The target was an MPN domain-containing protein from a Salegentibacter species.

Target sequence: MVDIKIVIKNALEKLASSLILVHNHPSGNAKPGENDKVQTRLLKEAAALFDISLLDHLIIAGDEYFSFADDGLI

Starting nanobody, numbered sequentially along the chain: QVQLQESGGGLEQPGGSLRLSCATSGVFDSIFVMGWYRQAPGKQRELVATFASDGTTNYADFVEGRFTISRDNAKNTVYLQMNGLRPEDTAVYYCHAALREDEGSYLLAYWGQGTQVTVSS

Co-folded model of the target and the binder:
């Protein structure tokens, strides 16, 4: 679980142009939960204030993955 | 601060060769993917080639086997060997890197300042 203020702080200190979240679901289910969706939206909005683009959020579950961008959720 | 430093651009004749390099400096966990994009005047920036951490390479269709991307893991440097240059390859070439942070929980991405490649007609 990533802390939004730490991610934004690090991105600003390093002068990054964009970011991608990567999140493991140890359960093996790659579908995003509601908390995943809320956190993604919050990070996207926070990063946009600083002209940093959240390009995608990838959920990894073993050999499967889910991309927020591919599913139109970002 | 993370920085991408491109070099190796210049003026060449059709059929000639150039080798671009891009070195990554700064503090980060590891490289997820590095690559090259290009932008000709009045056009949008377009992908040329990528080199992923698992060794996977991808090339745009217009490359047609003429360019080869490679990486020196010890130096955090990616190269683009450009052979068979054509006037339409004239553009600013930009290095792009996505770097892992916090044990891979997110990636931060960066652009270099670009290096000019000019192929005379």

Every structure and outcome here came from computational prediction rather than measurement.

## Round 1

We began in the binder's CDR3 loop, with G104W and L107F. Gly104 only grazed target Val22, while Leu107 lay against target Ile20 and shared a backbone hydrogen bond with it.

The variant greatly underperformed the starting design in silico. It could not be placed reliably on the target, so there were no new contacts to read. Two added aromatic rings may have crowded the loop.

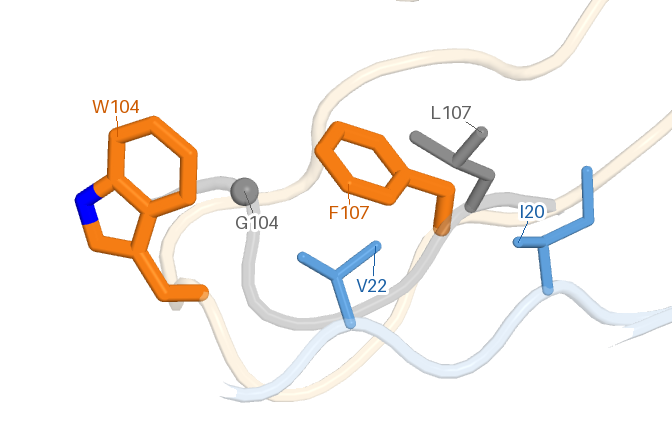
L107F and G104W are shown near target Ile20 and Val22, with old side chains gray, new ones orange and target residues blue. Only one of the repeated predictions is pictured each time, with dashes for its possible hydrogen bonds; the text counts only contacts that most of the models share.

## Round 2

Next came V27D in CDR1 and S105I in CDR3. Both original residues hydrogen-bonded through their backbones, Val27 to target Lys14 and Ser105 to target Val22.

In silico, this pair underperformed the running best by a wide margin, leaving no trustworthy pose. A side chain can affect how its backbone sits, so either edit might have disturbed those bonds.

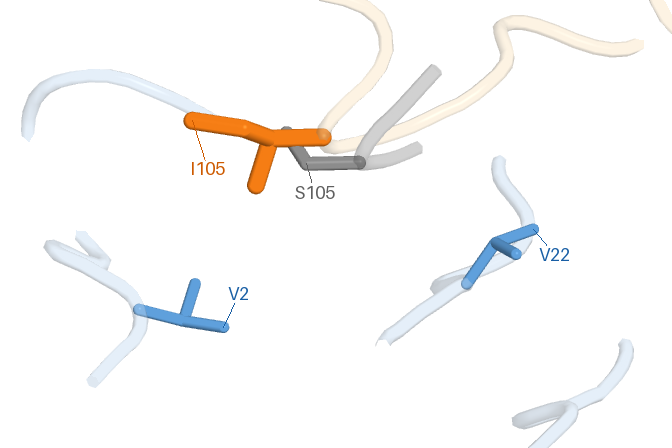
S105I is shown with target Val2 and Val22.

## Round 3

This round combined E101Q, L107E, A109N and Y110W. Glu101 had a salt bridge to target Lys14 and a hydrogen bond to Asn10. Leu107 and Ala109 paired with the backbone of the target strand spanning Ser17 to Ile20, and Tyr110 rested on target Lys14, Leu15 and Ala16.

The result was about level with the running best in silico, and the edits were dropped. Gln101 lost the salt bridge, while Trp110 hydrogen-bonded to the target backbone at Lys14 and Leu15, so gains may have offset losses. Notice that Glu107 and Asn109 kept the strand pairing, which uses main-chain atoms.

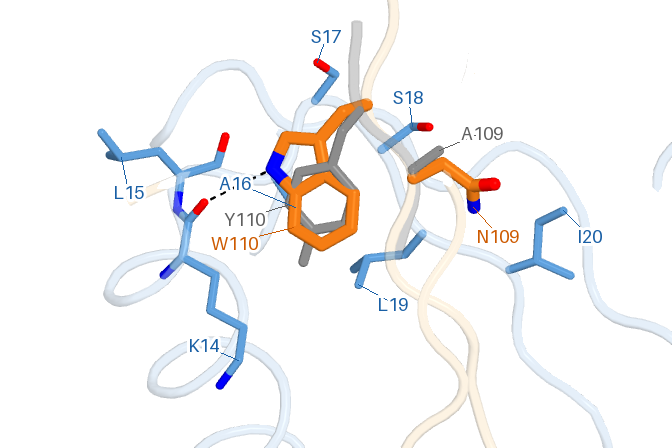
Y110W and A109N appear beside the target stretch from Lys14 to Ile20.

## Round 4

G104A and Y110M changed the glycine that brushed target Val22 and the tyrosine that covered target Lys14 through Ala16.

Together they underperformed heavily in silico, and the binding pose was uncertain. Losing the flat ring at binder position 110 was one plausible cause, and restricting the flexible glycine was another.

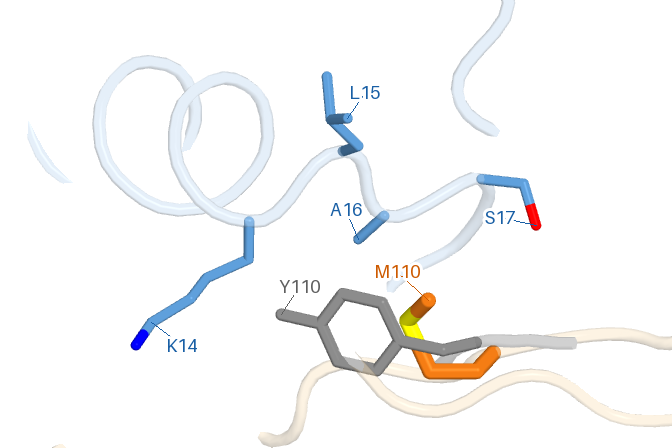
Y110M is shown with target Lys14, Leu15, Ala16 and Ser17.

## Round 5

The edits were Y106L, L107V, A109L and Y110R. Tyr106 touched target Val2, Val7 and Leu21 and hydrogen-bonded to Asn10. Leu107 and Ala109 lined the target strand, and Tyr110 sat against the residues just before it.

This design underperformed the running best in silico, with no dependable placement. Leucine lacks tyrosine's ring and hydroxyl, which may have mattered at 106, though no edit was tested alone.

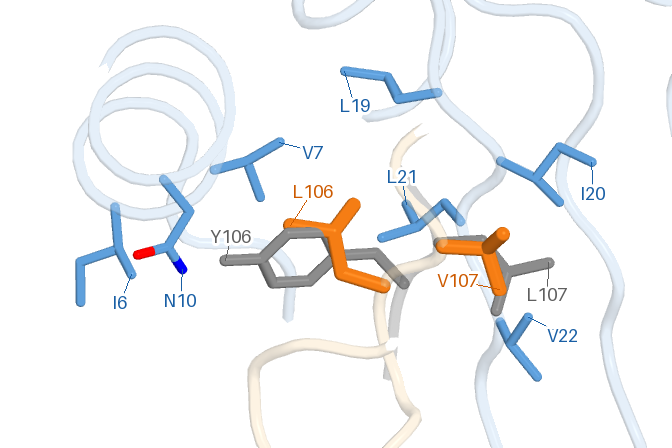
Y106L and L107V appear among target residues including Val7, Asn10, Ile20 and Leu21.

## Round 6

Here F28A joined L107I, L108T and Y110S. Phe28, in CDR1, skimmed target Lys14. Leu108 nestled among target Asn10, Ala11, Ala16 and Leu19, with Leu107 on target Ile20 and Tyr110 on Lys14 through Ala16.

The combination underperformed in silico, and its contacts could not be assigned. Three side chains became smaller, so lost packing surface was a reasonable suspect.

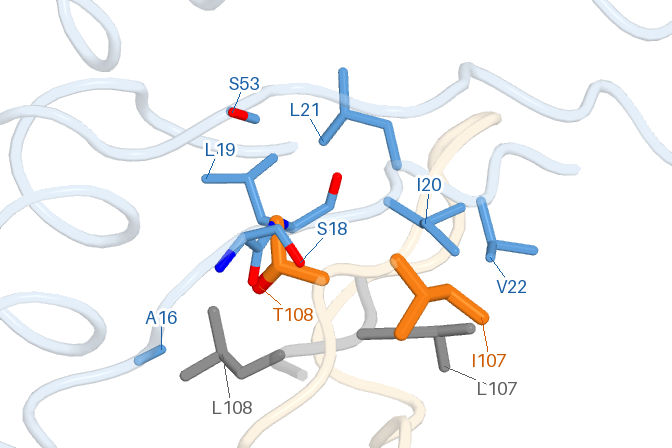
L108T and L107I are laid onto the earlier design's pose, near target Ala16, Leu19 and Ile20.

## Round 7

G104P, S105A, L107F and L108S all fell in CDR3. Gly104 and Ser105 met target Val22, Leu107 paired with target Ile20, and Leu108 sat between the target's helix and strand.

The variant underperformed sharply in silico, and no clear pose emerged. Proline may have bent the loop, or serine may have left Leu108's hydrophobic niche unfilled. L107F had now appeared in two large losses, but always in company.

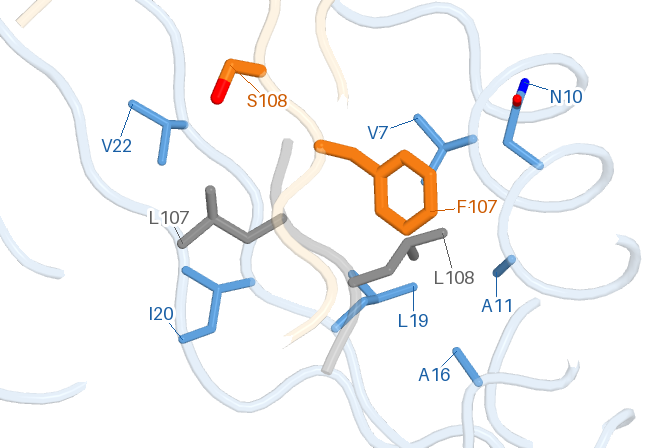
L107F and L108S are shown with target residues including Ala11, Ala16, Leu19 and Ile20.

## Round 8

F32Y, N58K, A98G and A109I spanned all three CDRs. Of the original residues, only Ala109 held steady contact, resting on target Ser18 and bonding to the backbones of Ser17 and Ser18.

This design outperformed the start in silico and became the running best, with all four edits carried forward. Ile109 kept the Ser18 bond, lost the one to Ser17, and extended its packing to target Leu19, Ile20 and Leu55. Binder Trp111 also engaged target Ser18 and Leu55, and Tyr110 bonded to the backbone of target Lys14. Lys58 just brushed target Tyr65, while Tyr32 and Gly98 made no lasting contact.

Isoleucine favors strands and can cover a hydrophobic patch beyond alanine's reach. That made it a likely contributor, although its effect was not isolated.

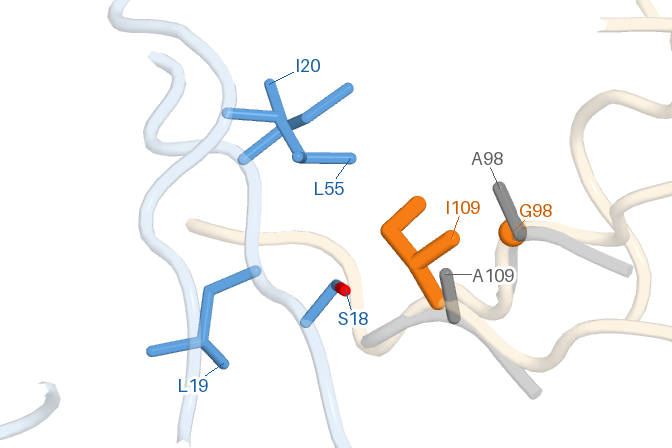
A109I and A98G are shown with target Ser18, Leu19, Ile20 and Leu55.

## Round 9

Then came D29F, R100E, G104L and I109T. Asp29 and Arg100 had no consistent target partner, Gly104 grazed target Val22, and Ile109 covered the patch around target Ile20 and Leu55.

In silico, the variant underperformed the running best severely, without a reliable pose. Threonine is branched like isoleucine but smaller and polar, so it may have suited that patch poorly. The charge reversal at 100 could also have unsettled CDR3.

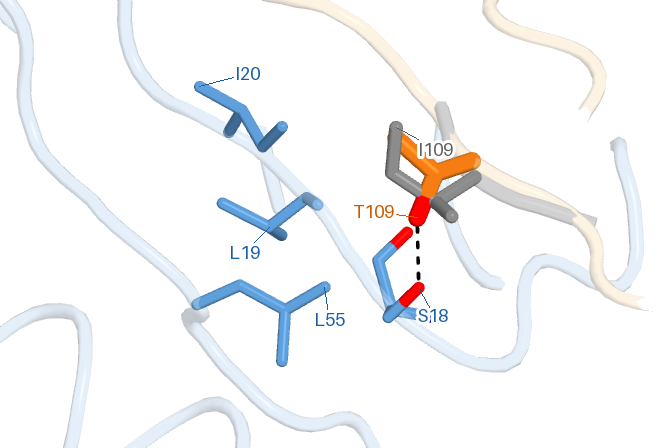
I109T appears beside target Ser18, Leu19, Ile20 and Leu55.

## Round 10

G104D, Y106L and I109V replaced the glycine near target Val22, the tyrosine touching target Val7, Asn10 and Leu21, and the isoleucine on the Ile20 and Leu55 patch.

The trio greatly underperformed in silico, and its placement was unresolved. Trimming two packing residues while putting a charge near a hydrophobic surface offered several possible explanations.

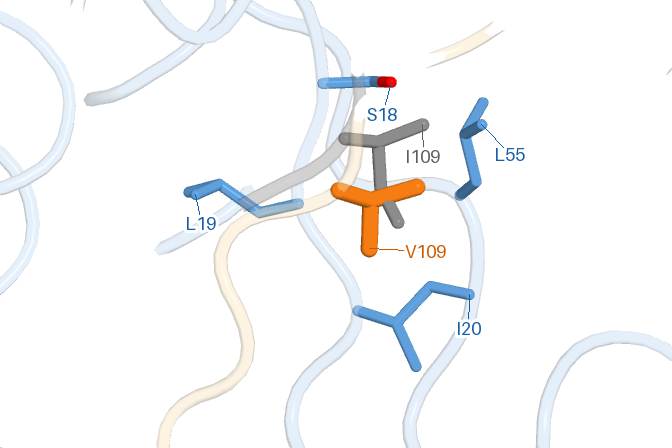
I109V is shown against target Ser18, Leu19, Ile20 and Leu55.

## Round 11

S30P and V33I in CDR1 came with D102G in CDR3. None of the three original residues touched the target steadily.

The variant outperformed the running best in silico, and all three edits were kept. The new residues made no steady contacts either. Binder Gln1 even left target Leu15, and Glu101 lost its hydrogen bond to target Asn10. The contacts did not explain this gain, though a change in loop shape was conceivable.

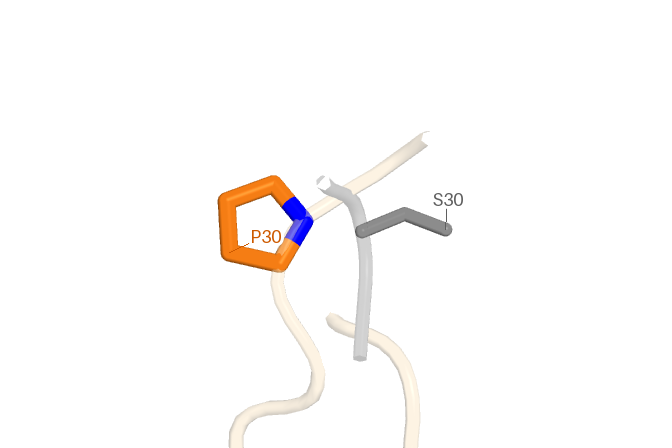
S30P is shown with no target residue close enough to draw.

## Round 12

Y106M, L107Y, L108V and Y110M altered the center of the interface. Tyr106 touched target Val2, Val7, Asn10 and Leu21, and Leu107 lay on target Ile20. Leu108 contacted target Ala11, Lys14 and Ala16, the last two shared with Tyr110.

By a large margin, the design underperformed in silico, and it gave no credible pose. Both tyrosines had made hydrogen bonds, which suggested that hydrophobic replacements alone might not suffice, though the leucine edits could also have hurt.

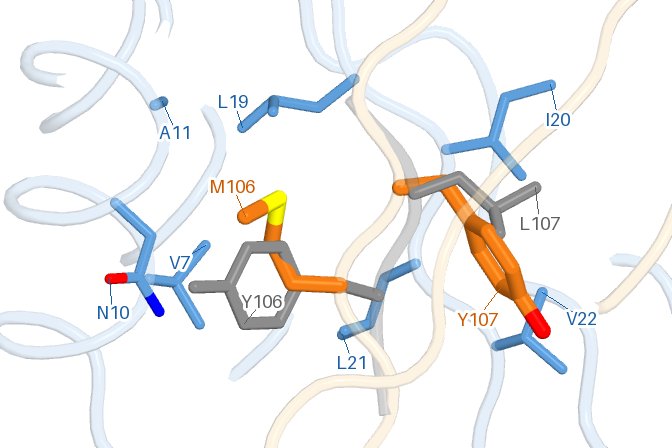
Y106M and L107Y appear with target residues including Val7, Asn10, Ile20 and Leu21.

## Round 13

Y32F, K58N and I109A reversed three edits from round 8. Tyr32 had no steady partner, Lys58 in CDR2 by now formed a salt bridge with target Asp70, and Ile109 packed against target Ser18 through Ile20 and Leu55.

The reversal underperformed the running best dramatically in silico, leaving the pose uncertain. Gly98 was still present, so something among these three residues mattered, most plausibly the isoleucine's packing, the salt bridge or both.

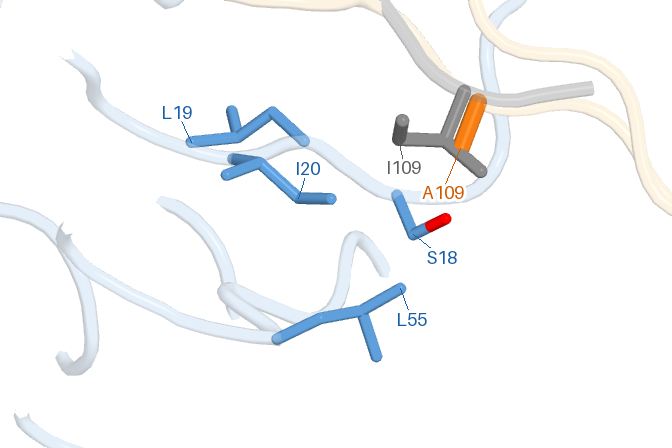
I109A is shown with target Ser18, Leu19, Ile20 and Leu55.

## Round 14

The next set was K58R, L107I and I109K. Lys58 paired with target Asp70, Leu107 rested on target Ile20, and Ile109 covered the adjoining patch.

It underperformed steeply in silico, but this time the contacts could be read. Arg58 lost the salt bridge despite keeping the charge. Ile107 shifted its packing to target Val22, and Lys109 lost target Leu19 while still lying on Ile20 and Leu55. Both kept their backbone bonds, and binder Asp29 gained a salt bridge to target Lys14. Strand pairing was apparently not enough, and a charge on the hydrophobic patch may have been costly.

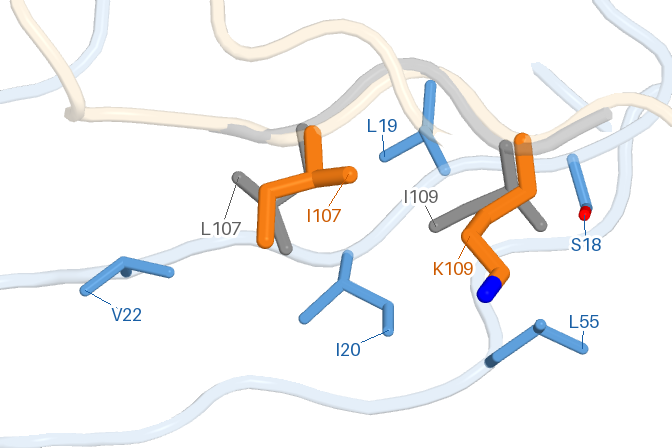
I109K and L107I appear beside target Ser18, Leu19, Ile20, Val22 and Leu55.

## Round 15

F28T and S105T changed a phenylalanine then without steady contact and the serine bonded to the backbone of target Val22.

The variant matched the running best in silico, more or less, and was not carried forward. Thr105 kept the backbone bond, Thr28 found no steady partner, and binder Glu101 regained its bond to target Asn10. A similar small, polar side chain seemed acceptable at 105.

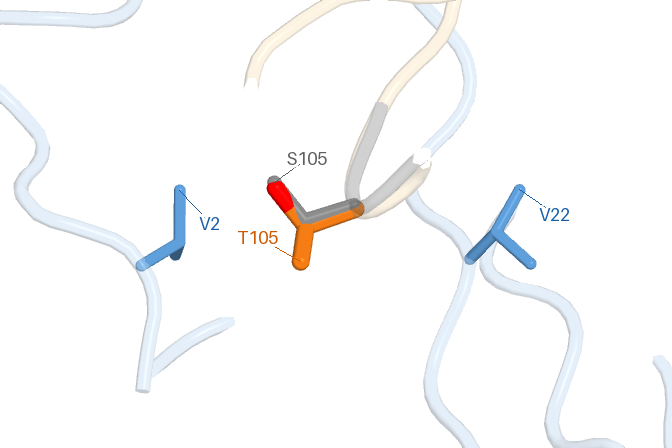
S105T is shown near target Val2 and Val22.

## Round 16

K58Y, S105D, L108P and I109P came together. Lys58 bridged to target Asp70, Ser105 and Ile109 bonded to the target strand, and Leu108 touched target Ala11, Lys14 and Ala16.

In silico, this design underperformed very substantially and could not be positioned with confidence. Proline lacks the backbone hydrogen used in strand pairing, so two in a row probably disrupted that arrangement. Tyrosine also could not supply the salt bridge.

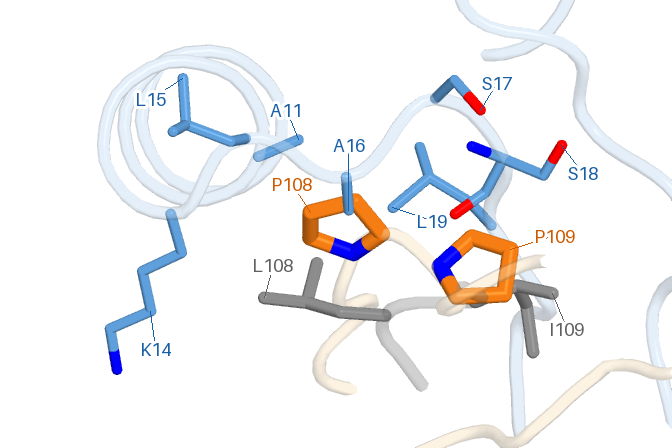
I109P and L108P are laid onto the earlier design's pose, beside target Ala11 and Lys14 through Leu19.

## Round 17

D29S and G104F replaced a CDR1 aspartate without steady contact and the glycine that only skimmed target Val22.

The pair outperformed the running best in silico, and both edits were retained. Phe104 lay against target Val22 and Ile60, while Ser29 had no steady partner. Binder Phe28 now packed against target Lys14, and Glu101 ceased to, though its salt bridge remained.

The new ring plausibly covered hydrophobic surface that glycine had left bare. Yet tryptophan and leucine at 104, like alanine, proline and aspartate, had appeared in losing designs. All came with edits to other interface residues, so we could not tell whether phenylalanine was special, or how much D29S contributed.

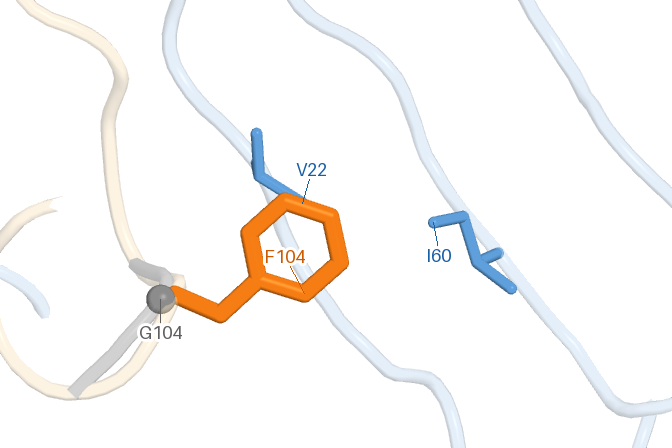
G104F is shown with target Val22 and Ile60.

## Round 18

F28V, S105P and I109L changed the ring on target Lys14, the serine bonded to target Val22, and the isoleucine on the Ile20 and Leu55 patch.

The variant underperformed the running best by a long way in silico, with no convincing pose. Proline at 105 may have broken the backbone pairing, although the smaller residue at 28 or leucine's different branching could have contributed.

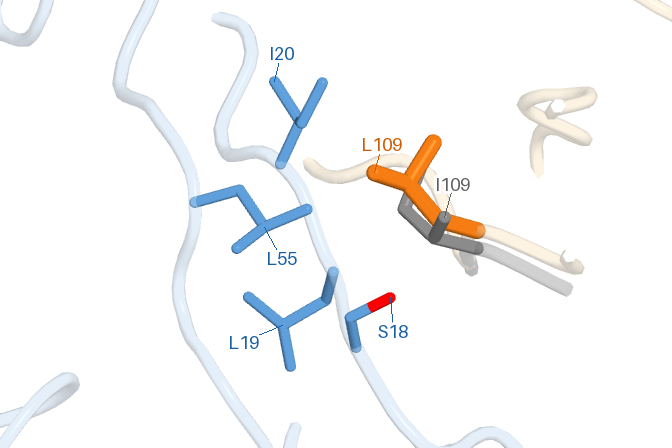
I109L appears with target Ser18, Leu19, Ile20 and Leu55.

## What the predictions favored

The overall best was the design from round 17, which far outperformed the start in silico. It carried D29S, S30P, F32Y, V33I, N58K, A98G, D102G, G104F and A109I.

Final sequence: QVQLQESGGGLEQPGGSLRLSCATSGVFSPIYIMGWYRQAPGKQRELVATFASDGTTKYADFVEGRFTISRDNAKNTVYLQMNGLRPEDTAVYYCHAGLREGEFSYLLIYWGQGTQVTVSS

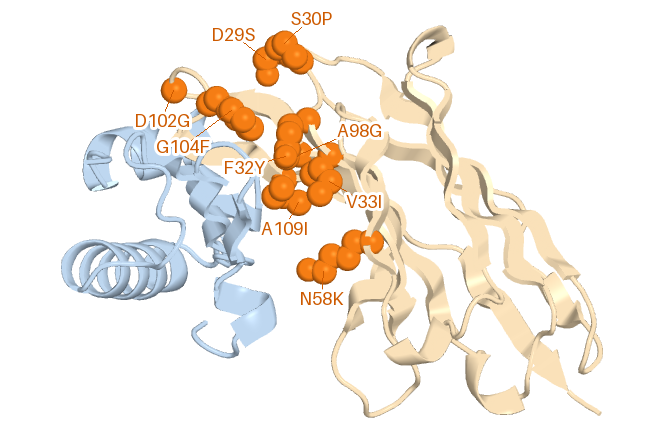
The whole final complex is shown with the target pale blue, the binder pale orange and side chains that differ from the start as orange spheres.

The predictions favored a CDR3 running alongside the target strand, with binder positions 105, 107 and 109 bonded to the backbones of target Val22, Ile20 and Ser18. Serine or threonine suited 105. Hydrophobic side chains filled in around it: Phe104 on target Val22 and Ile60, Leu108 by target Ala11 and Ala16, and Ile109 on target Leu19, Ile20 and Leu55. Leu107 covered target Ile20 and Val22, though glutamate was tolerated there in one combination.

Aromatic residues able to hydrogen-bond were favored at binder positions 106 and 110, facing target Asn10 and the Lys14 backbone, with framework Trp111 adding contacts to target Ser18 and Leu55. Binder Lys58 and Glu101 supplied opposite charges for target Asp70 and Lys14, although the Glu101 bridge appeared replaceable.

Because edits always came in groups, the cautions remain inferences. The predictions argued against proline in the pairing segment, smaller side chains at 108, losing the rings at 106 or 110, and giving up Ile109 or Lys58 once they were in place.